Biochemist: The target is the peptidase C39 domain of HlyB, the alpha-hemolysin translocation ATP-binding protein of Escherichia coli: SCHKIDYGLYALEILAQYHNVSVNPEEIKHRFDTDGTGLGLTSWLLAAKSLELKVKQVKKTIDRLNFIFLPALVWREDGRHFILTKISKEVNRYLIFDLEQRNPRVLEQSEFEALYQGHIILI

The starting binder is an antibody Fv: VH: QVQLVQSGAEVKKPGASVKVSCKASGYTFTEYFMHWVRQAPGQGLEWMGRISPRDGDTKYAPRLQDRVTMTRDTSTSTVYMELSSLRSEDTAVYYCARNERPRGMDYWGQGTTVTVSS VL: DVVMTQSPLSLPVTLGQPASISCKSSQSDEYRLVFTNLHWFQQRPGQSPRRLIYKVDNRASGVPDRFSGSGSGTDFTLKISRVEAEDVGVYYCMQGWGGSATFGQGTRLEIK

This is the structural model for those sequences.
Amino acid sequence: SCHKIDYGLYALEILAQYHNVSVNPEEIKHRFDTDGTGLGLTSWLLAAKSLELKVKQVKKTIDRLNFIFLPALVWREDGRHFILTKISKEVNRYLIFDLEQRNPRVLEQSEFEALYQGHIILI
Amino acid sequence: QVQLVQSGAEVKKPGASVKVSCKASGYTFTEYFMHWVRQAPGQGLEWMGRISPRDGDTKYAPRLQDRVTMTRDTSTSTVYMELSSLRSEDTAVYYCARNERPRGMDYWGQGTTVTVSS
Amino acid sequence: DVVMTQSPLSLPVTLGQPASISCKSSQSDEYRLVFTNLHWFQQRPGQSPRRLIYKVDNRASGVPDRFSGSGSGTDFTLKISRVEAEDVGVYYCMQGWGGSATFGQGTRLEIK
Repeated sequence: SCHKIDYGLYALEILAQYHNVSVNPEEIKHRFDTDGTGLGLTSWLLAAKSLELKVKQVKKTIDRLNFIFLPALVWREDGRHFILTKISKEVNRYLIFDLEQRNPRVLEQSEFEALYQGHIILI
Repeated sequence: QVQLVQSGAEVKKPGASVKVSCKASGYTFTEYFMHWVRQAPGQGLEWMGRISPRDGDTKYAPRLQDRVTMTRDTSTSTVYMELSSLRSEDTAVYYCARNERPRGMDYWGQGTTVTVSS
Repeated sequence: DVVMTQSPLSLPVTLGQPASISCKSSQSDEYRLVFTNLHWFQQRPGQSPRRLIYKVDNRASGVPDRFSGSGSGTDFTLKISRVEAEDVGVYYCMQGWGGSATFGQGTRLEIK
């Protein structure tokens, strides 16, 4: 079958390394991606906990994001997750790491609102 | 309050091994990685490796990975660093340090002097 | 392999004057630069190191506000606004990533 890009696994690799934990993505995939379609939310959380990361999925409105520790993983239903790294409250700008483009991006308020679905994983 | 208390000074001959202990108290032992850092006389700090006290997982500096072994005992909240095949250049003060991920090493042991001489 | 390069390696400073220490990372990966794990440590004579600054510009608990950090990209700076006698010692930057850590060579600060 066609191999899908697993942005959750990529995010886990980046965030684990940021937290100074080494990660073997093939081992994680073998242990936690049982159907080969990428990590779902539950599997992602279990994989992160297996790496001794302190993770919690929460529902947060955008106005509540100013009170969380960053970076955090913005979880999307379509699997096109991204990492929120900084919020510039004075100018309503959101610095993210775009997992598809493999680069940082600055999002304006309306752009972030279009992508954010209310689910974020704190780490 | 967080304390890291290391074992006492060691004098060794080349080719021997040394095992240094680091006893942790004042926090939940399994929640923080423990790092080992050494410092040769008059030199800077050299990272040796780290251990997860929860499951014993380790990562070592490539220069030392053939000779260093880190272990832990959760019942005594103690980590151990063993360095084998000692050479005179291994003479150093050896530190354990608790890592507050991702904010670096927030508490350090008092250091253990290891002297390797013929 | 990431290399951390500090300058100067020796820094004589007049009491009460500012001091500035530079740290450069050989890391060029853009995402690692965005997620900056650069920390500063102080080692006073005869003592264990202690953390001064974590994640570029955050002062650790109990560290005087005359210490500050800054940086962007691969270039980082530790500043002491007014050097005091107790500031004598060696200062190290350190970058962590992927379970590893790399220290700079150290900068020896002395009162002249």

Where do they meet?

Structural biologist: I number each chain sequentially and mark binder residues HC or LC, for heavy or light chain; unmarked residues are the target's. The LC covers a helix bearing Ile14, Gln17 and Tyr18, the following loop at Asn20, and a largely hydrophobic strand surface around Thr85, Phe97 and Pro104. The HC meets Tyr18, His19, Val21, Ser22 and the charged Glu52 and Lys54. All structures and binding outcomes here are computational estimates, not measurements.

Biochemist: What happens with HC Pro102Ser in CDR-H3, plus LC Phe35Ile/Trp97Gln in CDR-L1 and CDR-L3?

Structural biologist: The combination is predicted to be severely damaging. All three original rings lie against Tyr18, so replacing them may strip away its cover. The variant cannot be placed reliably, however, and no single substitution can be blamed.

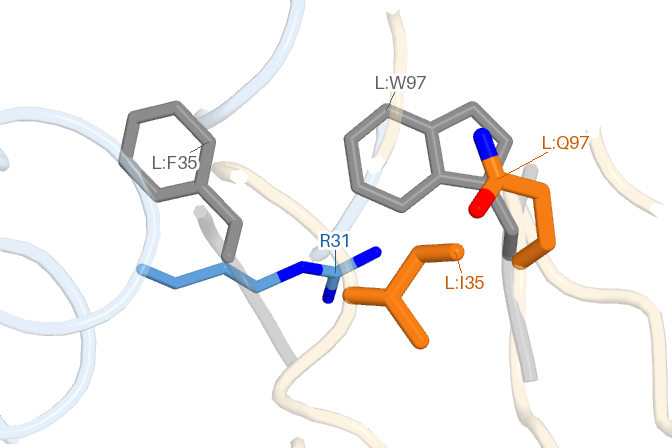
LC Phe35Ile/Trp97Gln near target Arg31, with the old binder laid onto the new pose, old side chains gray, new ones orange and target residues blue. Each close-up shows one of several predicted models, with close polar atoms joined by dashes; the text counts only contacts that most of the models share.

Biochemist: And HC Arg54Lys in CDR-H2, with LC Tyr31Gly/Trp97Phe?

Structural biologist: This too is predicted to be very damaging. In the parent, HC Arg54 rests on Glu52, LC Tyr31 of CDR-L1 on Ile14 and Phe97, and LC Trp97 hydrogen-bonds to Gln17. Glycine offers no side chain and phenylalanine no ring donor, but without a dependable pose those explanations are tentative.

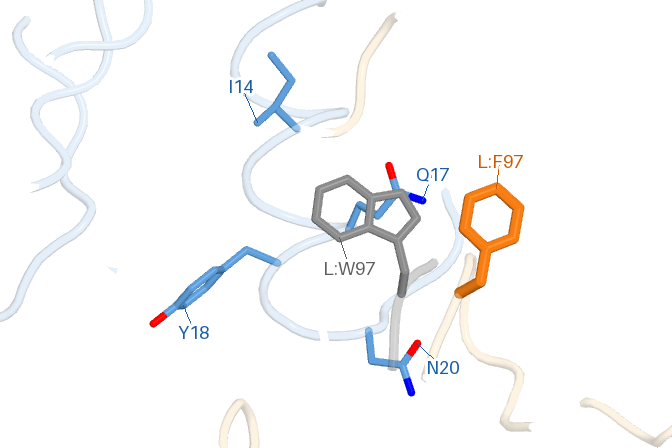
LC Trp97Phe beside target Ile14, Gln17, Tyr18 and Asn20.

Biochemist: What about LC Trp97Leu alone?

Structural biologist: It is predicted to be tolerated, with no gain, so the parent stays. Leucine gives up the hydrogen bond to Gln17 and the packing against Gln17 and Tyr18, but keeps the backbone bond to Asn20. The indole ring appears dispensable here.

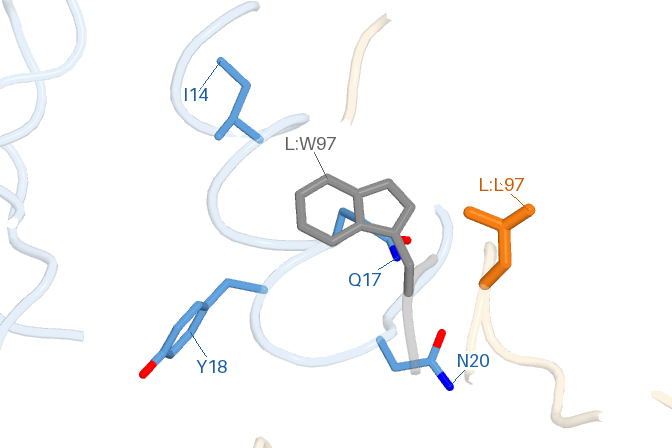
LC Trp97Leu with target Ile14, Gln17, Tyr18 and Asn20.

Biochemist: Next door in CDR-L3, how does LC Gly98Ser/Gly99Gln fare?

Structural biologist: The prediction is that it is heavily damaging. The glycines bond backbone to backbone with Gln17 and Asn20, respectively. Side chains may crowd that close approach or disfavor the loop's shape, though no trustworthy pose emerges to confirm it.

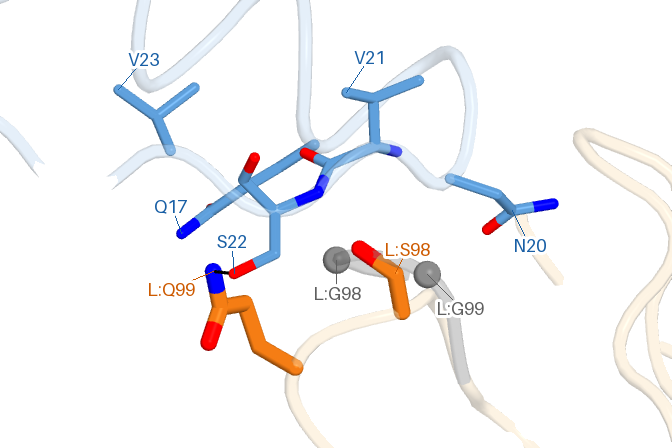
LC Gly98Ser/Gly99Gln beside target Gln17 and Asn20 through Val23.

Biochemist: What does LC Phe35Leu do?

Structural biologist: It is predicted to be strongly advantageous, and becomes the parent. Leucine still sits against Tyr18, Pro71, Ile83 and Thr85, but no longer reaches Ile14 or Phe97. A smaller hydrophobic side chain may fit this patch with less strain; the contacts alone do not explain the gain.

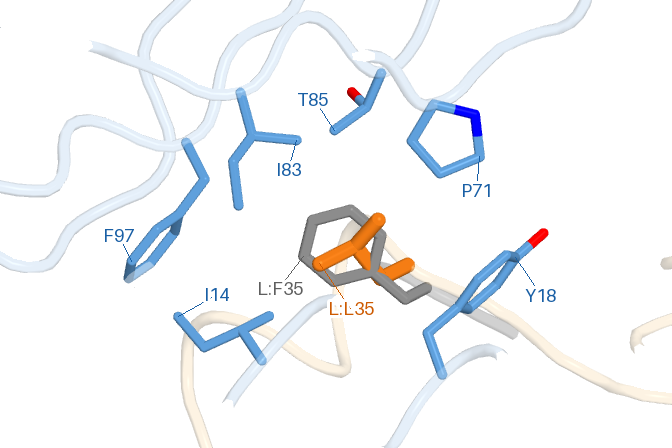
LC Phe35Leu among target Ile14, Tyr18, Pro71, Ile83, Thr85 and Phe97.

Biochemist: And HC His35Thr in CDR-H1, with LC Tyr31Met?

Structural biologist: The pair is predicted to be neutral and is not kept. HC His35 only grazes Asn20, so little is lost when threonine makes no lasting contact. Methionine takes over tyrosine's packing against Ile14 and Phe97.

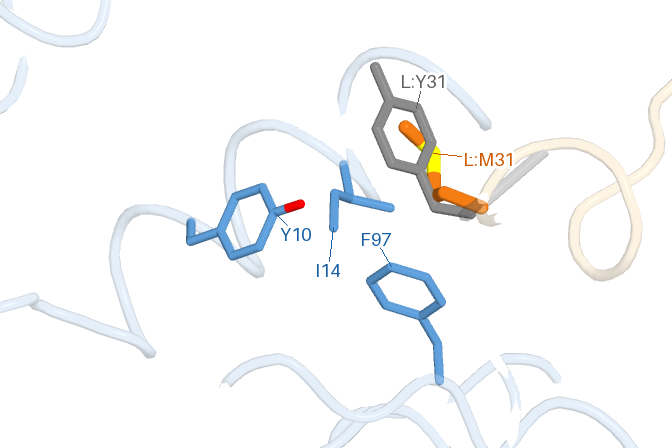
LC Tyr31Met near target Tyr10, Ile14 and Phe97.

Biochemist: How about LC Glu30Pro/Tyr31Val/Val34Phe, all in CDR-L1?

Structural biologist: Together they are predicted to be tolerated, leaving the parent in place. Proline drops glutamate's faint contacts around Pro104, and valine keeps Ile14 and Phe97. LC Phe34 covers Thr85, Leu95, Phe97 and Pro104 as LC Val34 does, and adds Ile96, while LC Leu35 loses Ile83.

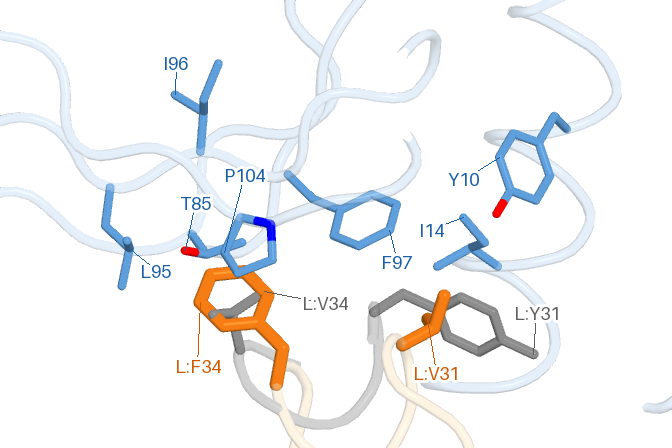
LC Tyr31Val/Val34Phe with target Ile14, Thr85, Leu95, Ile96, Phe97 and Pro104.

Biochemist: What of LC Tyr31Val/Trp97Tyr?

Structural biologist: That variant is predicted to be badly damaging. Valine again holds Ile14 and Phe97. LC Tyr97 leans on Tyr18 but loses both Gln17 and the backbone bond to Asn20. Since leucine preserves that backbone bond, a shifted CDR-L3 is a plausible cause.

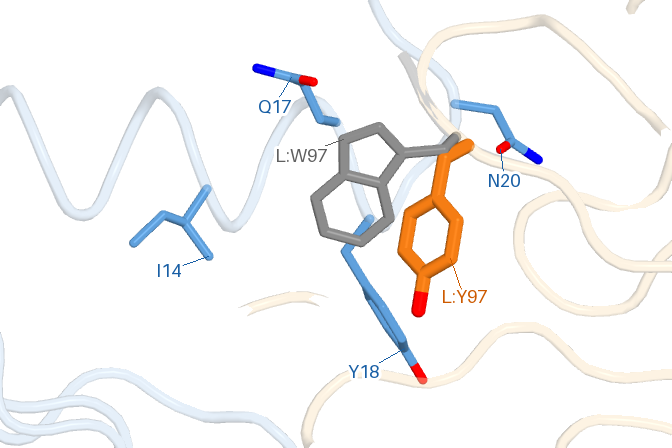
LC Trp97Tyr beside target Ile14, Gln17, Tyr18 and Asn20.

Biochemist: And LC Tyr31Val by itself?

Structural biologist: It is predicted to be neutral, so the parent is unchanged. Ile14 and Phe97 remain covered, apparently needing only a nonpolar partner. That points to LC Trp97Tyr as the likely problem in the previous pair.

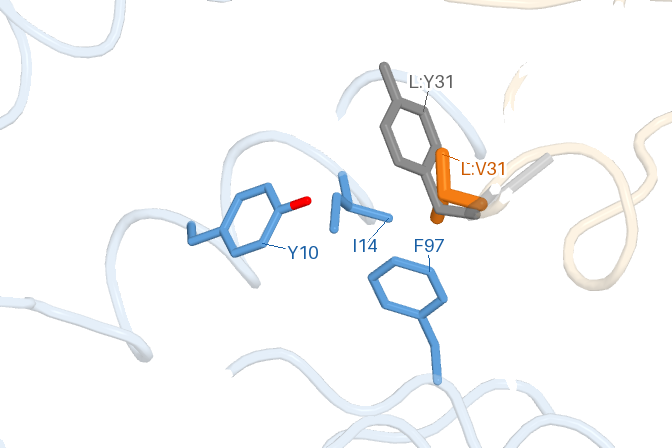
LC Tyr31Val near target Tyr10, Ile14 and Phe97.

Biochemist: And LC Val34Phe by itself?

Structural biologist: Alone, it is predicted to be strongly damaging. The ring again adds Ile96 while LC Leu35 loses Ile83. Here HC Arg54 also loses its salt bridge to Glu52, and LC Trp97 its hydrogen bond to Gln17. The bulk may nudge the binder, depending on its neighbors; the ring's own contacts do not explain the difference from the triple substitution.

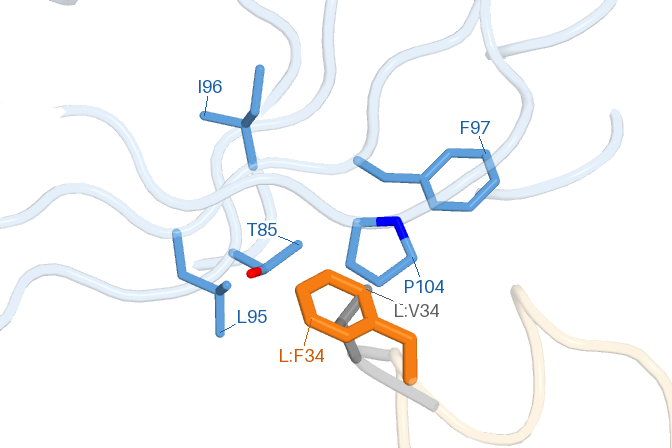
LC Val34Phe against target Thr85, Leu95, Ile96, Phe97 and Pro104.

Biochemist: Back in CDR-L3, what comes of LC Gly96His/Trp97Thr?

Structural biologist: A very damaging effect is predicted. Histidine packs and hydrogen-bonds with Asn20, which glycine only skims, but threonine hardly reaches Gln17 and loses Tyr18 and Asn20. LC Gly98 also loses its backbone bonds to Gln17 and Ser22, suggesting that a new side-chain bond cannot make up for an unseated loop.

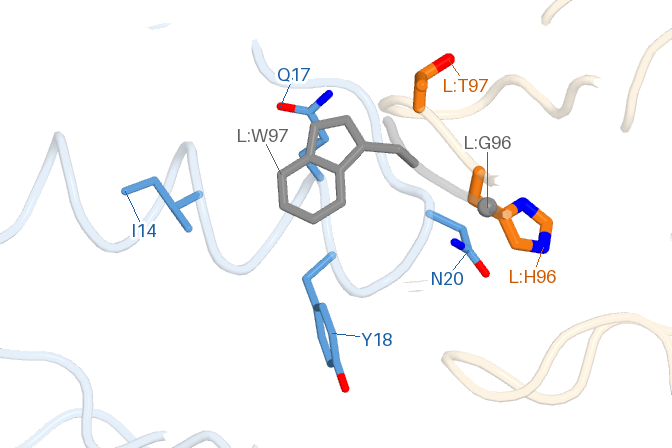
LC Gly96His/Trp97Thr with target Ile14, Gln17, Tyr18 and Asn20.

Biochemist: What about HC Arg54Asp/Arg101Thr, in CDR-H2 and CDR-H3?

Structural biologist: These are predicted to be severely damaging together. In the parent, HC Arg54 forms a salt bridge with Glu52, while HC Arg101 bonds to that residue's backbone and lies against His19 and Val21. No credible pose results, but removing positive charges and adding a negative one near Glu52 is probably unfavorable.

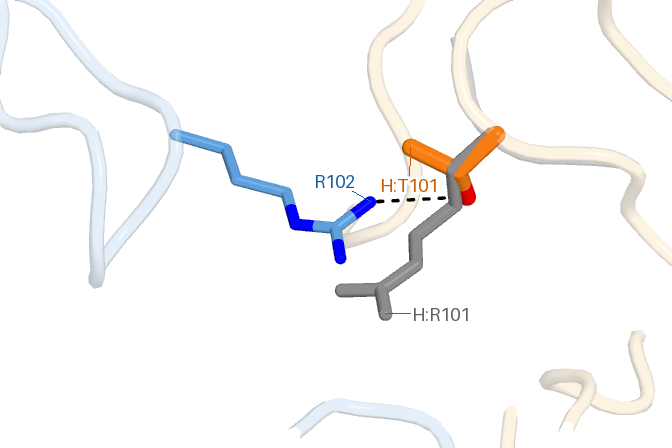
HC Arg101Thr near target Arg102, with the old binder laid onto the new pose.

Biochemist: How does LC Glu30Pro do alone?

Structural biologist: It is predicted to be tolerated, without displacing the parent. Either residue merely brushes Phe97, Arg102, Asn103 and Pro104, so this position seems to contribute little.

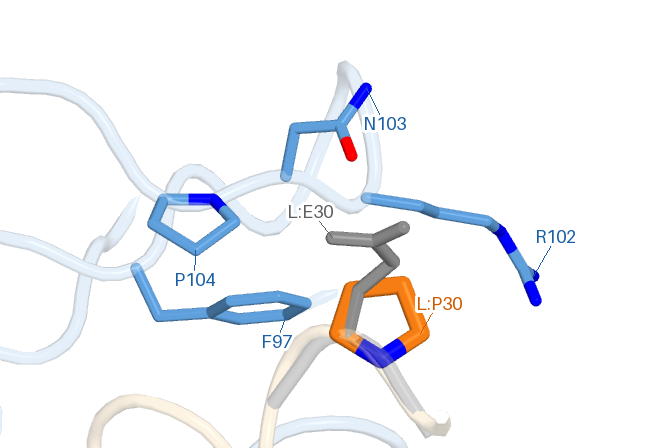
LC Glu30Pro beside target Phe97, Arg102, Asn103 and Pro104.

Biochemist: And HC Asp55Ser in CDR-H2, with LC Tyr31Val?

Structural biologist: This variant is predicted to be advantageous, and both substitutions carry forward. Aspartate puts a negative charge near Glu52, whereas serine hydrogen-bonds to it. LC Val31 keeps Ile14 and Phe97 and is neutral alone, so the gain probably comes from trading repulsion for a hydrogen bond.

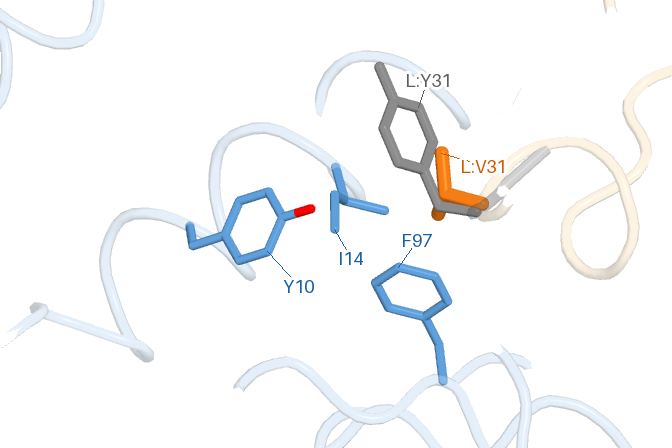
LC Tyr31Val with target Tyr10, Ile14 and Phe97.

Biochemist: What follows from HC Arg54Lys, with LC Val34Phe/Asn37Pro in CDR-L1?

Structural biologist: The set is predicted to be neutral, and the parent stands. Lysine touches Glu52 without the salt bridge. Proline stays against Tyr18 but lacks asparagine's hydrogen bonds to the Tyr18 backbone and Asn20. Phenylalanine adds Ile96, while LC Leu35 loses Pro71 and Ile83, so gains and losses may cancel.

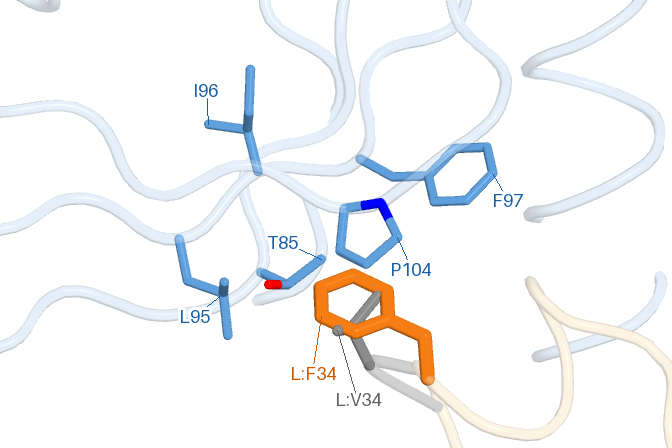
LC Val34Phe among target Thr85, Leu95, Ile96, Phe97 and Pro104.

Biochemist: And LC Val34Phe/Asn37Pro/Gly96Met?

Structural biologist: It is predicted to be slightly advantageous, and all three are kept. Phenylalanine and proline make the contacts just described, and methionine packs against Asn20, which glycine scarcely reaches. HC Lys59 gains a hydrogen bond to Ser22, while HC Arg54 loses its salt bridge and LC Leu35 leaves Tyr18 and Pro71. Filling space beside Asn20 may help, but no variant isolates that.

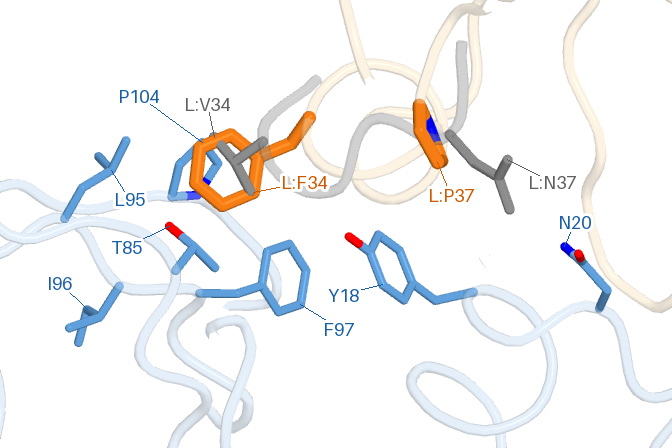
LC Val34Phe/Asn37Pro with target Tyr18, Asn20, Thr85, Leu95, Ile96, Phe97 and Pro104.

Biochemist: Which design ranks best overall?

Structural biologist: That one, predicted to be far better than the start. It carries HC Asp55Ser and LC Tyr31Val/Val34Phe/Phe35Leu/Asn37Pro/Gly96Met: VH: QVQLVQSGAEVKKPGASVKVSCKASGYTFTEYFMHWVRQAPGQGLEWMGRISPRSGDTKYAPRLQDRVTMTRDTSTSTVYMELSSLRSEDTAVYYCARNERPRGMDYWGQGTTVTVSS VL: DVVMTQSPLSLPVTLGQPASISCKSSQSDEVRLFLTPLHWFQQRPGQSPRRLIYKVDNRASGVPDRFSGSGSGTDFTLKISRVEAEDVGVYYCMQMWGGSATFGQGTRLEIK

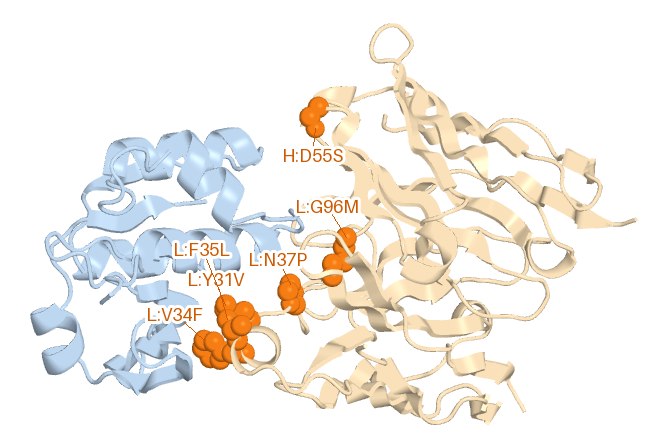
The final complex, with the target pale blue, the binder pale orange and side chains that differ from the start as orange spheres.

Biochemist: So what does this target want from a binder?

Structural biologist: The predictions favor moderately sized hydrophobic side chains in CDR-L1, most clearly leucine over phenylalanine at LC 35. Tyrosine, methionine and valine all serve at LC 31 against Ile14 and Phe97. Phenylalanine at LC 34 is best avoided alone; it is accommodated only in combinations that include a nearby proline.

Along Gln17 to Ser22, they favor a close CDR-L3 backbone, with glycines at LC 98 and 99 and tryptophan or leucine at LC 97. Variants with other residues there fare poorly, although each has several substitutions. Methionine fits at LC 96 beside Asn20, and Tyr18 stays covered by HC Pro102, LC Pro37 and LC Trp97.

Around Glu52, they favor hydrogen-bond donors and positive charge: serines at HC 52 and 55, arginine or perhaps lysine at HC 54, and arginine at HC 101. Acidic side chains are the thing to avoid there.